Side-chain changes in a minibinder against a transcription regulator

The starting design is a minibinder of 87 residues that lays two helices against its target, a transcription regulator. All structures and binding effects here are inferred by computation, not measured.

Target sequence: MNELNTLIANKILKEELTYRLRNKYSVTQFCKTVGITRGVFYRTYVDMPDMFCDVIQYNIRQHFRNHRNCDTEQIIFAFLEHIDQTRLFYTNIYHLVSKNKSRHICQEIRNTFFQELQKHLHSSKYSNVHIKSITSVLFSHVTDWLVHEREKNACDIYNEVRFMLAKKV

Starting design: FEEEFVRVFRSVGESPAPDNIEVPWALFRTAMAYQAVLDNGPSAARGLEEALRDLRRVVARVAGGTEEGRRNVRNLRRLLEAARRMR

Predicted complex (target, then binder):
């Protein structure tokens, strides 16, 4: 089923995109690597950004599943640590999505994170507007981090966004 | 068939056996071939049969030295025979 396809696509894309900068990564290149035709690929995916979207959404859902017993601060920090540990993978995907004018993909990814955070906080002190603001601020800082601020680490980014996570006592 | 396919497919994909990219490649081809059977019915079963045969060959080569790998190869043989009967 589609979830199984996404699980395997995640493994393949991690191998292809983690270890060097990629200016291009085409459907043709993916198909040649895995040994399928473009026709077989297009049966499931429109293009590479479509596959990237599925893979990133899968990683987000797994992240929240794996941290379901953690508080919001722990989930956000662990998410940033994950990005830091595989930074080039995320940088490559961001650049490839941007070059293909697939900015709606970025919105879909952000919305998935919002929905997962909303579910995690279902009975909490945060309004939906606040949860959406947390998501927007987080993704803005992550984007700047991946594009411009290579020397910063996950802790630096967390400190930039933690003001949004104010606790009530 | 579907339950057995998913179980064996997941077992191969989640195996801690040697990290060889050829196994993920063969798994992806098998997943696409299975999807074709779901979409088009038994007429696509030949493609699934070929993909399962290739996956079995790759797993046997890469992981055949382990008990888990040998178990996966045995289970893939059963799936291959089941796929042949679908036609």
């Amino acid at each position: 089923m589609n979830e199984l396809n996404t699980l395997i696509a995640n493994k393949i894309l991690k191998e292809e995109l983690t270890y060097r900068l990629r200016n291009k990564y085409s459907v043709t290149q993916f198909c040649k690597t895995v040994g399928i035709t473009r026709g077989v690929f297009y049966r499931t995916y429109v293009d590479m950004p479509d596959m990237f979207c599925d893979v990133i959404q899968y990683n987000i859902r797994q992240h929240f599943r794996n941290h379901r017993n953690c508080d919001t601060e722990q989930i956000i920090f662990a998410f940033l640590e994950h990005i830091d540990q595989t930074r080039l993978f995320y940088t490559n995907i961001y650049h490839l999505v941007s070059k293909n004018k697939s900015r709606h993909i970025c919105q879909e990814i952000r919305n998935t994170f919002f929905q997962e955070l909303q579910k995690h906080l279902h009975s909490s002190k945060y309004s939906n507007v606040h949860i959406k603001s947390i998501t927007s601020v987080l993704f803005s800082h992550v984007t700047d981090w991946l594009v411009h601020e290579r020397e910063k680490n996950a802790c630096d980014i967390y400190n930039e966004v933690r003001f949004m996570l104010a606790k009530k006592v | 068939f579907e339950e057995e396919f998913v179980r064996v497919f997941r077992s191969v994909g989640e195996s801690p056996a040697p990290d060889n990219i050829e196994v993920p490649w063969a798994l992806f081809r098998t997943a696409m071939a299975y999807q074709a059977v779901l979409d088009n019915g038994p007429s696509a079963a030949r493609g699934l049969e070929e993909a399962l045969r290739d996956l079995r060959r790759v797993v046997a080569r890469v992981a055949g030295g382990t008990e888990e790998g040998r178990r996966n190869v045995r289970n893939l043989r059963r799936l291959l025979e089941a796929a042949r009967r679908m036609r």

On the binder's first helix, V6, F9 and R10 gather around target L4. On the second, I21 meets target E15, W25 lies against target I12, T33 and V34, and L27 touches target I8. Further along, binder F28 sits among hydrophobic target side chains, R29 hydrogen-bonds to the backbone of target V34, and M32 rests on target N5 and V40. Each design is made from the best one so far, called the parent, and compared with it.

If the parent acquires L27M, which way does binding move?

Result: Downward, most likely. Binder L27 rests on target I8, and a branched leucine may fit there better than a longer, more flexible methionine. The variant cannot be placed reliably, so its contacts cannot confirm this.

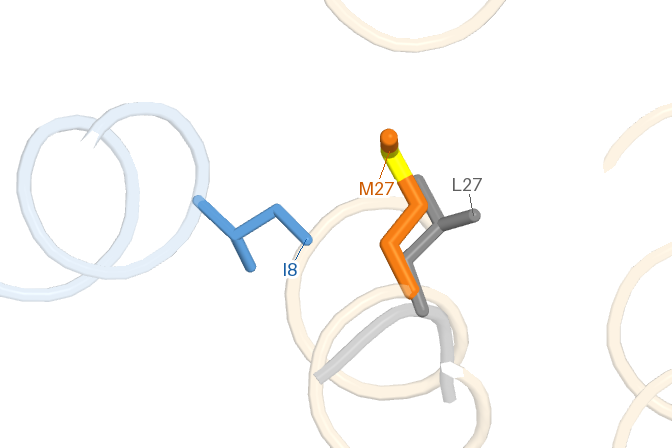
L27M beside target I8, with the old side chain gray, the new one orange and target residues blue. In every panel, a dashed line is a polar contact in that particular model; the text counts only contacts that most of the models share.

Where does F28S/D39S stand relative to the parent?

Result: Behind it in predicted binding. Binder F28 fills a pocket of target I8, A9, I12, F30, V34, I36 and M51, whereas binder D39 only grazes target R43. Losing the ring is the likelier cause, but the changes come together and yield no dependable pose.

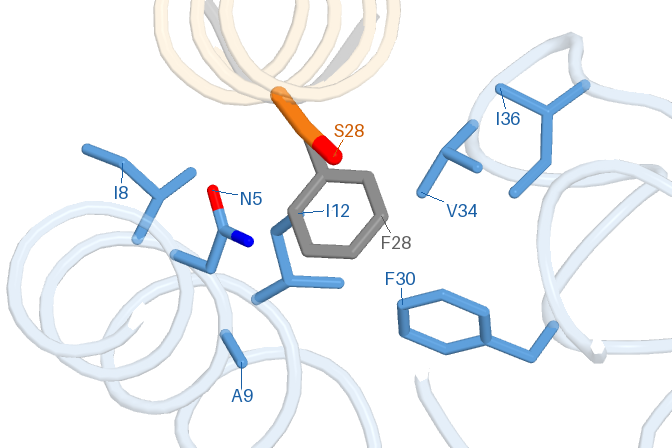
F28S laid onto the parent's pose, among target I8, I12, F30, V34 and I36.

Is F28V likely to gain or lose affinity?

Result: Likely to lose it. Valine keeps the position hydrophobic, yet no convincing pose emerges. The pocket appears to need the reach and broad surface of phenylalanine as well.

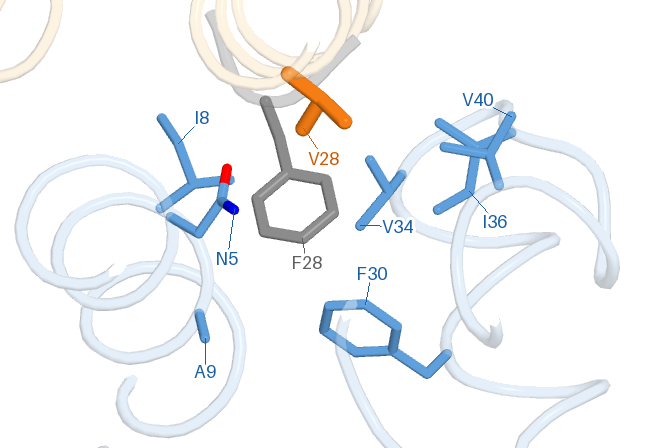
F28V with target I8, A9, F30, V34 and I36.

Would you expect W25A to help the binder engage the target?

Result: Yes, it is predicted to help greatly, and this design becomes the parent. Tryptophan covers target I12, T33 and V34, while alanine touches only V34. Binder I21 now picks up target I12 and T33, which suggests that the bulky ring was obstructing a better fit. Binder D19 also comes close to the similarly charged target E15.

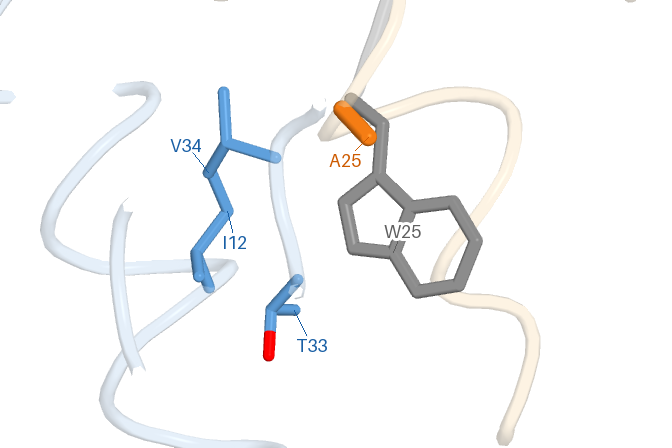
W25A with target I12, T33 and V34.

Suppose the parent takes on Q35M: where does binding go?

Result: Probably nowhere. Binder Q35, on the second helix, leans on target M1; methionine only brushes target M1, N5 and T44. Target M1 gains binder F5 and loses binder L38, perhaps an even trade.

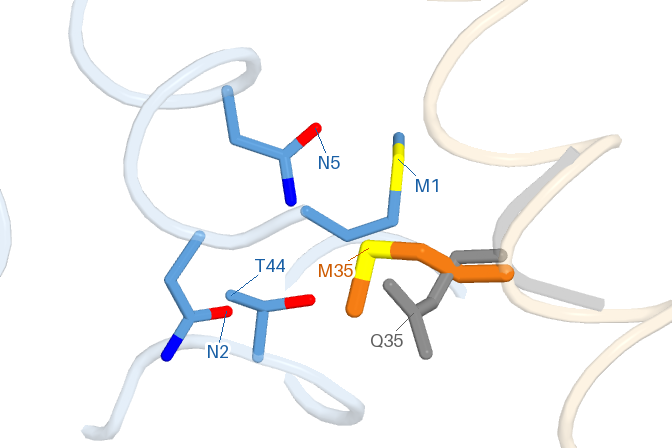
Q35M with target M1, N2, N5 and T44.

How does A25D compare with the parent?

Result: About level in predicted binding. The pose is different, however: instead of touching target V34, the aspartate hydrogen-bonds to target H141 and lies against F163. This says little about whether the original site accepts a charge.

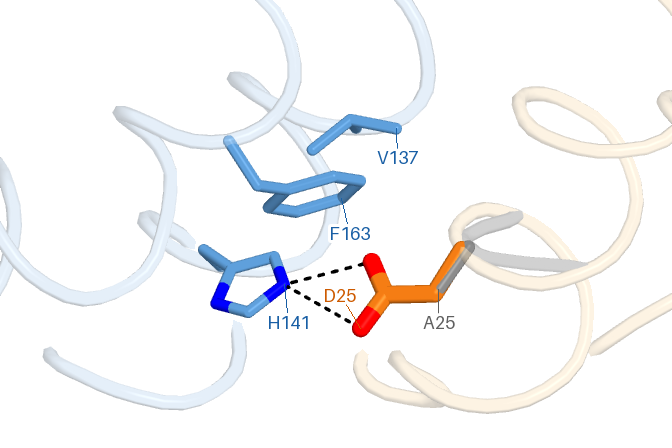
A25D with target V137, H141 and F163, the old binder laid onto the new pose.

Does F28Q/A31Q stand to gain or lose affinity?

Result: It is expected to lose a great deal. A polar amide replaces the ring in the hydrophobic pocket, and another replaces binder A31, which skims target M1 and N5. With no trustworthy pose, either change or both could be responsible.

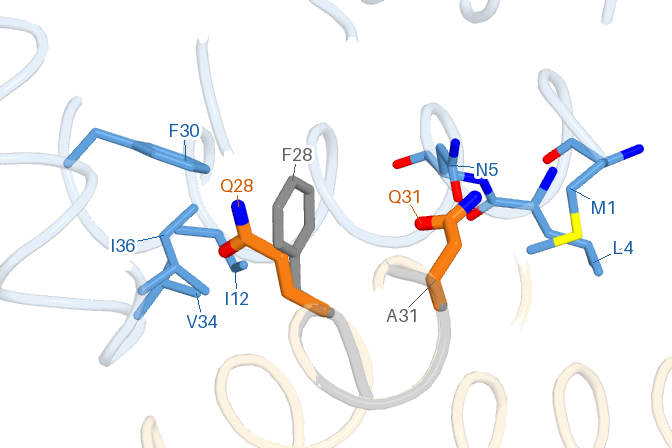
F28Q/A31Q laid onto the parent's pose, near target M1, N5, I12, F30 and V34.

Should A25W/L27W help engagement?

Result: No, it is predicted to hinder it. The two positions leave target V34 and I8 as the binder adopts another pose. Binder W25 meets target V137, V161 and M164 and hydrogen-bonds to H141, while binder W27 meets target K132 and S133. Two large rings may be too much for the original site.

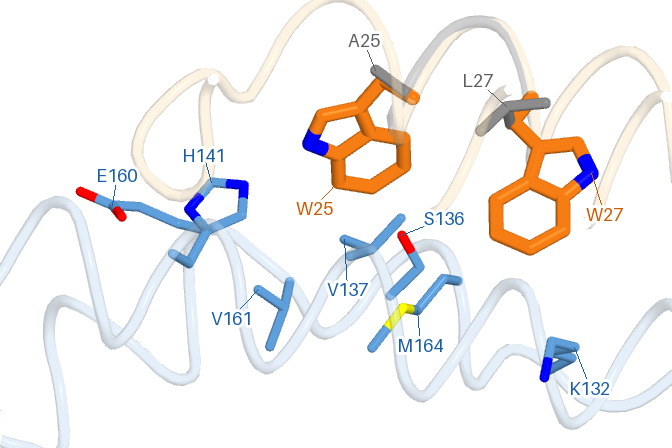
A25W/L27W with target K132, V137, H141, V161 and M164, the old binder laid onto the new pose.

With D19K added, in which direction does binding move?

Result: It most likely stays flat. This binder loop position gives up a negative charge near target E15, and the lysine settles against target Y19. Repulsion here seems to cost little.

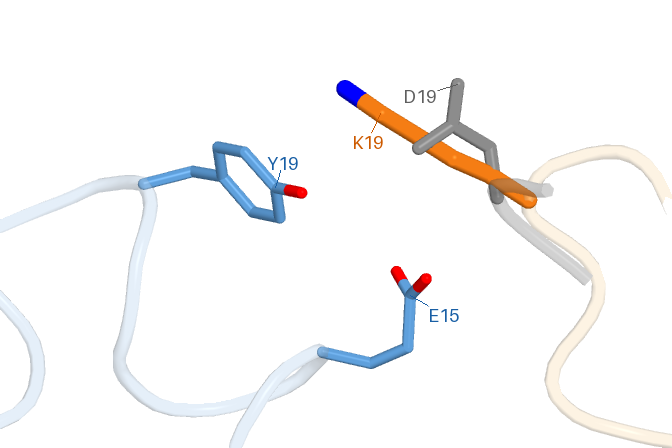
D19K with target E15 and Y19.

Where would you place F28R/Y34W against the parent?

Result: Far behind in predicted binding. Arginine offers a charge to the hydrophobic pocket, and tryptophan enlarges binder Y34, which touches target M1. Burying a charge is a plausible penalty, though it is not tested alone and the pose is uncertain.

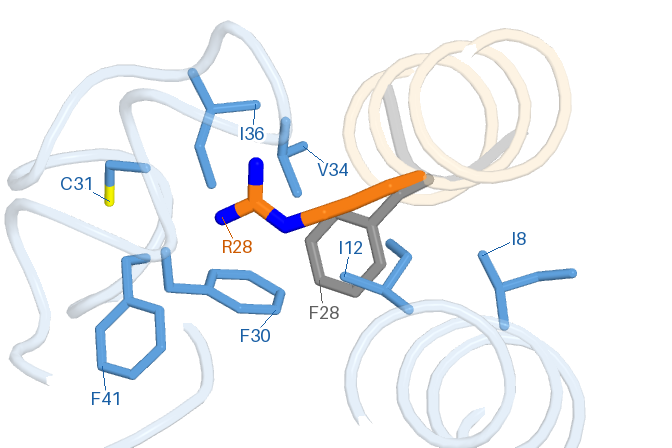
F28R laid onto the parent's pose, among target I8, I12, F30, V34 and I36.

Is affinity likely to rise or fall with I21A?

Result: Likely to fall. Binder I21 spans target I12, E15 and T33, whereas alanine holds no lasting contact, presumably being too short. Binder F28 also loses target I36 and binder V6 loses target L4, although binder A31 gains target L4 and N5.

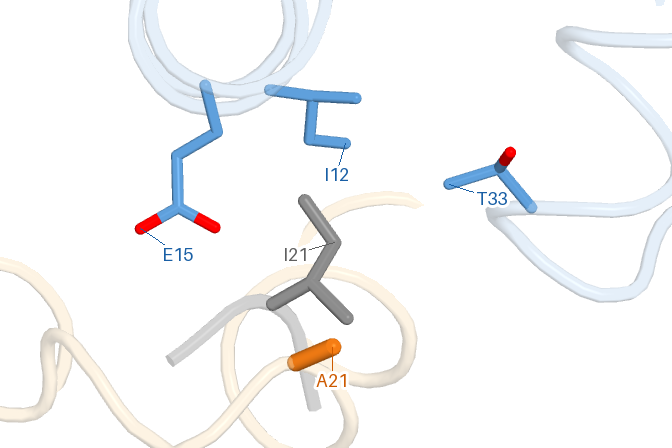
I21A with target I12, E15 and T33.

Would G13V/L27A help the binder hold the target?

Result: Yes, it should help greatly, and both changes are carried forward. On the first helix, G13 offers a backbone hydrogen bond to target K11; valine instead packs against target I8 and K11. Binder A27 still touches target I8, while binder F5, R10 and P24 gain target M1, L7 and I12, respectively. Binder V6 and F9 lose target L4 and I8. Adding bulk on one helix and trimming the other may seat both better around I8, but neither change can take the credit alone.

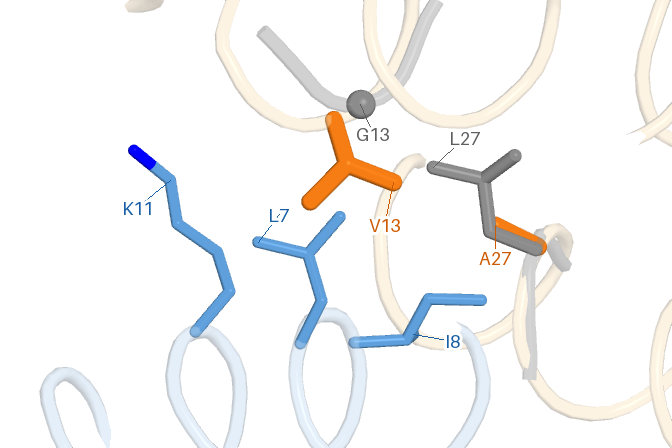
G13V/L27A with target L7, I8 and K11.

If the parent acquires Y34F, what happens to binding?

Result: Probably nothing. Either ring on the second helix rests on target M1, so the hydroxyl looks dispensable, even though binder F5 loses its own contact with M1.

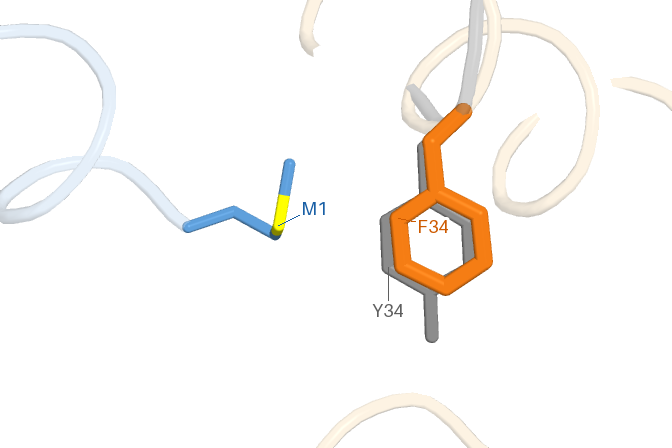
Y34F with target M1.

Where does I21N stand relative to the parent?

Result: Level with it, by prediction. Asparagine loses target T33 but keeps I12 and E15, and adds a hydrogen bond to the backbone of I12. Unlike alanine, it reaches the target, and that bond may offset the lost hydrophobic surface.

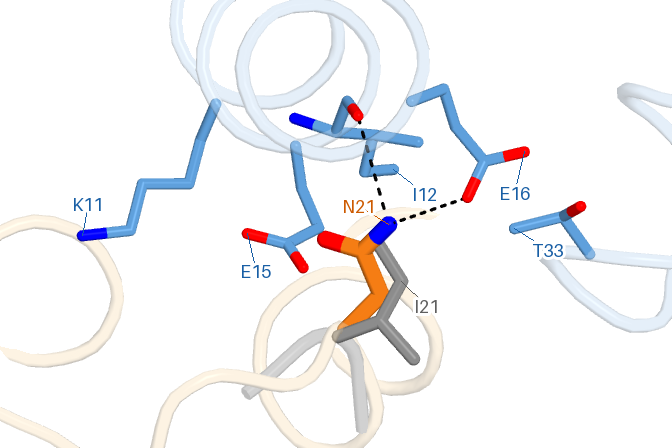
I21N with target I12, E15 and T33.

Is A25L likely to gain or lose affinity?

Result: Likely neither. Leucine extends beyond target V34 to I12 and T33, while the first helix trades some contacts for others. Tryptophan touched the same target residues, so its drawback was probably its size or rigid shape.

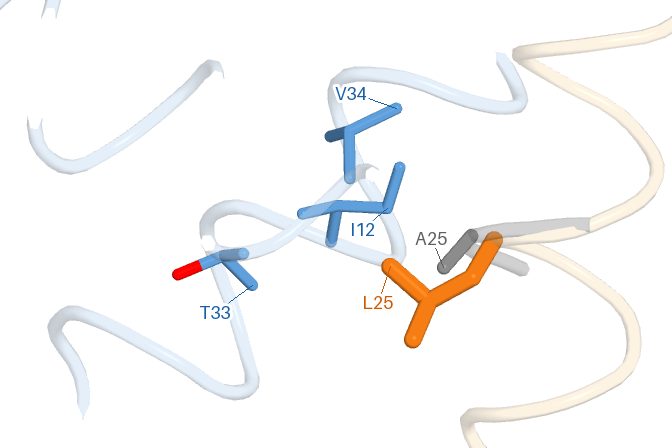
A25L with target I12, T33 and V34.

Would you expect D19F/R29Y to aid engagement?

Result: No, it is predicted to hinder it severely. The pose shifts, with binder F19 leaving the vicinity of target E15 for K11 and I12. Binder Y29 lies on target I36 and V40, without arginine's hydrogen bond to the V34 backbone, and binder I21 loses target I12. The missing bond may matter, but the two changes cannot be separated.

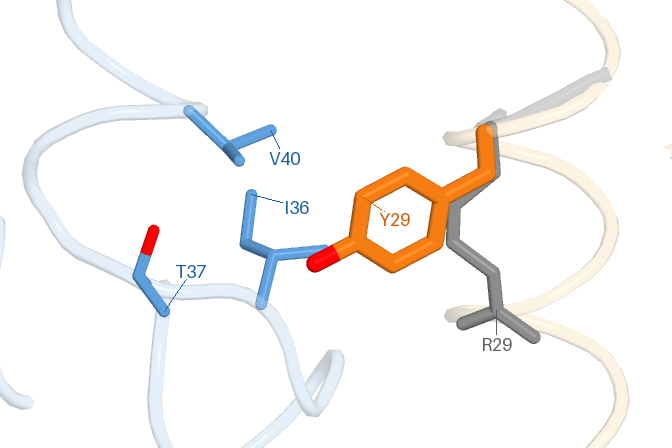
R29Y with target I36, T37 and V40, the old binder laid onto the new pose.

Suppose the parent takes on F9L: which way does binding move?

Result: Upward, most likely, and the change is kept. Leucine preserves the first helix's contact with target L4, and binder V13 now reaches target L7 too. The smaller side chain may let the helix settle more snugly.

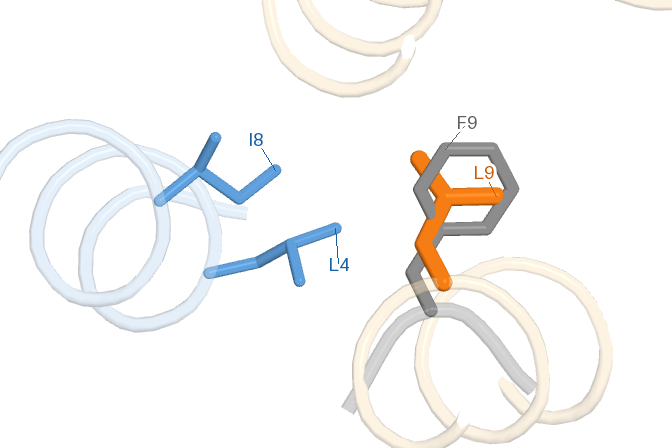
F9L with target L4 and I8.

How does Q35S compare with the parent?

Result: About level in predicted binding. Glutamine and serine both merely graze target M1 and N5, as befits a position at the rim of the interface.

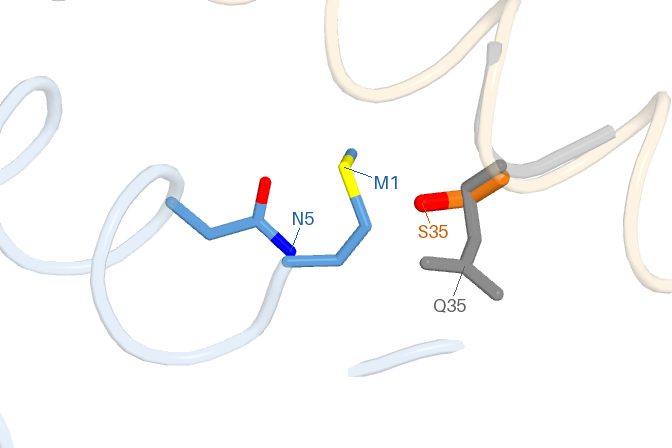
Q35S with target M1 and N5.

The best design overall carries F9L/G13V/W25A/L27A and is predicted to bind far better than the start.

Final design: FEEEFVRVLRSVVESPAPDNIEVPAAAFRTAMAYQAVLDNGPSAARGLEEALRDLRRVVARVAGGTEEGRRNVRNLRRLLEAARRMR

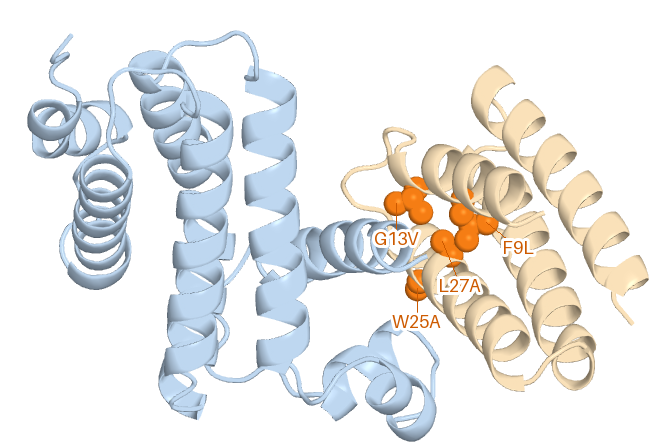
The whole final complex, target pale blue and binder pale orange, with side chains that differ from the start as orange spheres.

What does this target want from a binder? The predictions favor phenylalanine at binder position 28, filling the hydrophobic pocket around target I8, I12, F30 and V34. Beside it, the best design retains R29 and its hydrogen bond to the target backbone. Binder position 21 needs enough length to reach target I12 and E15, which isoleucine and asparagine both supply.

Around these, the predictions favor modest nonpolar side chains on the binder: alanine or leucine at 25, leucine at 9, and valine at 13 paired with alanine at 27. They are indifferent to the single changes tried at 19, 34 and 35. They disfavor tryptophan at 25, methionine at 27, alanine at 21, the pair D19F/R29Y, and every design tried that gives up F28.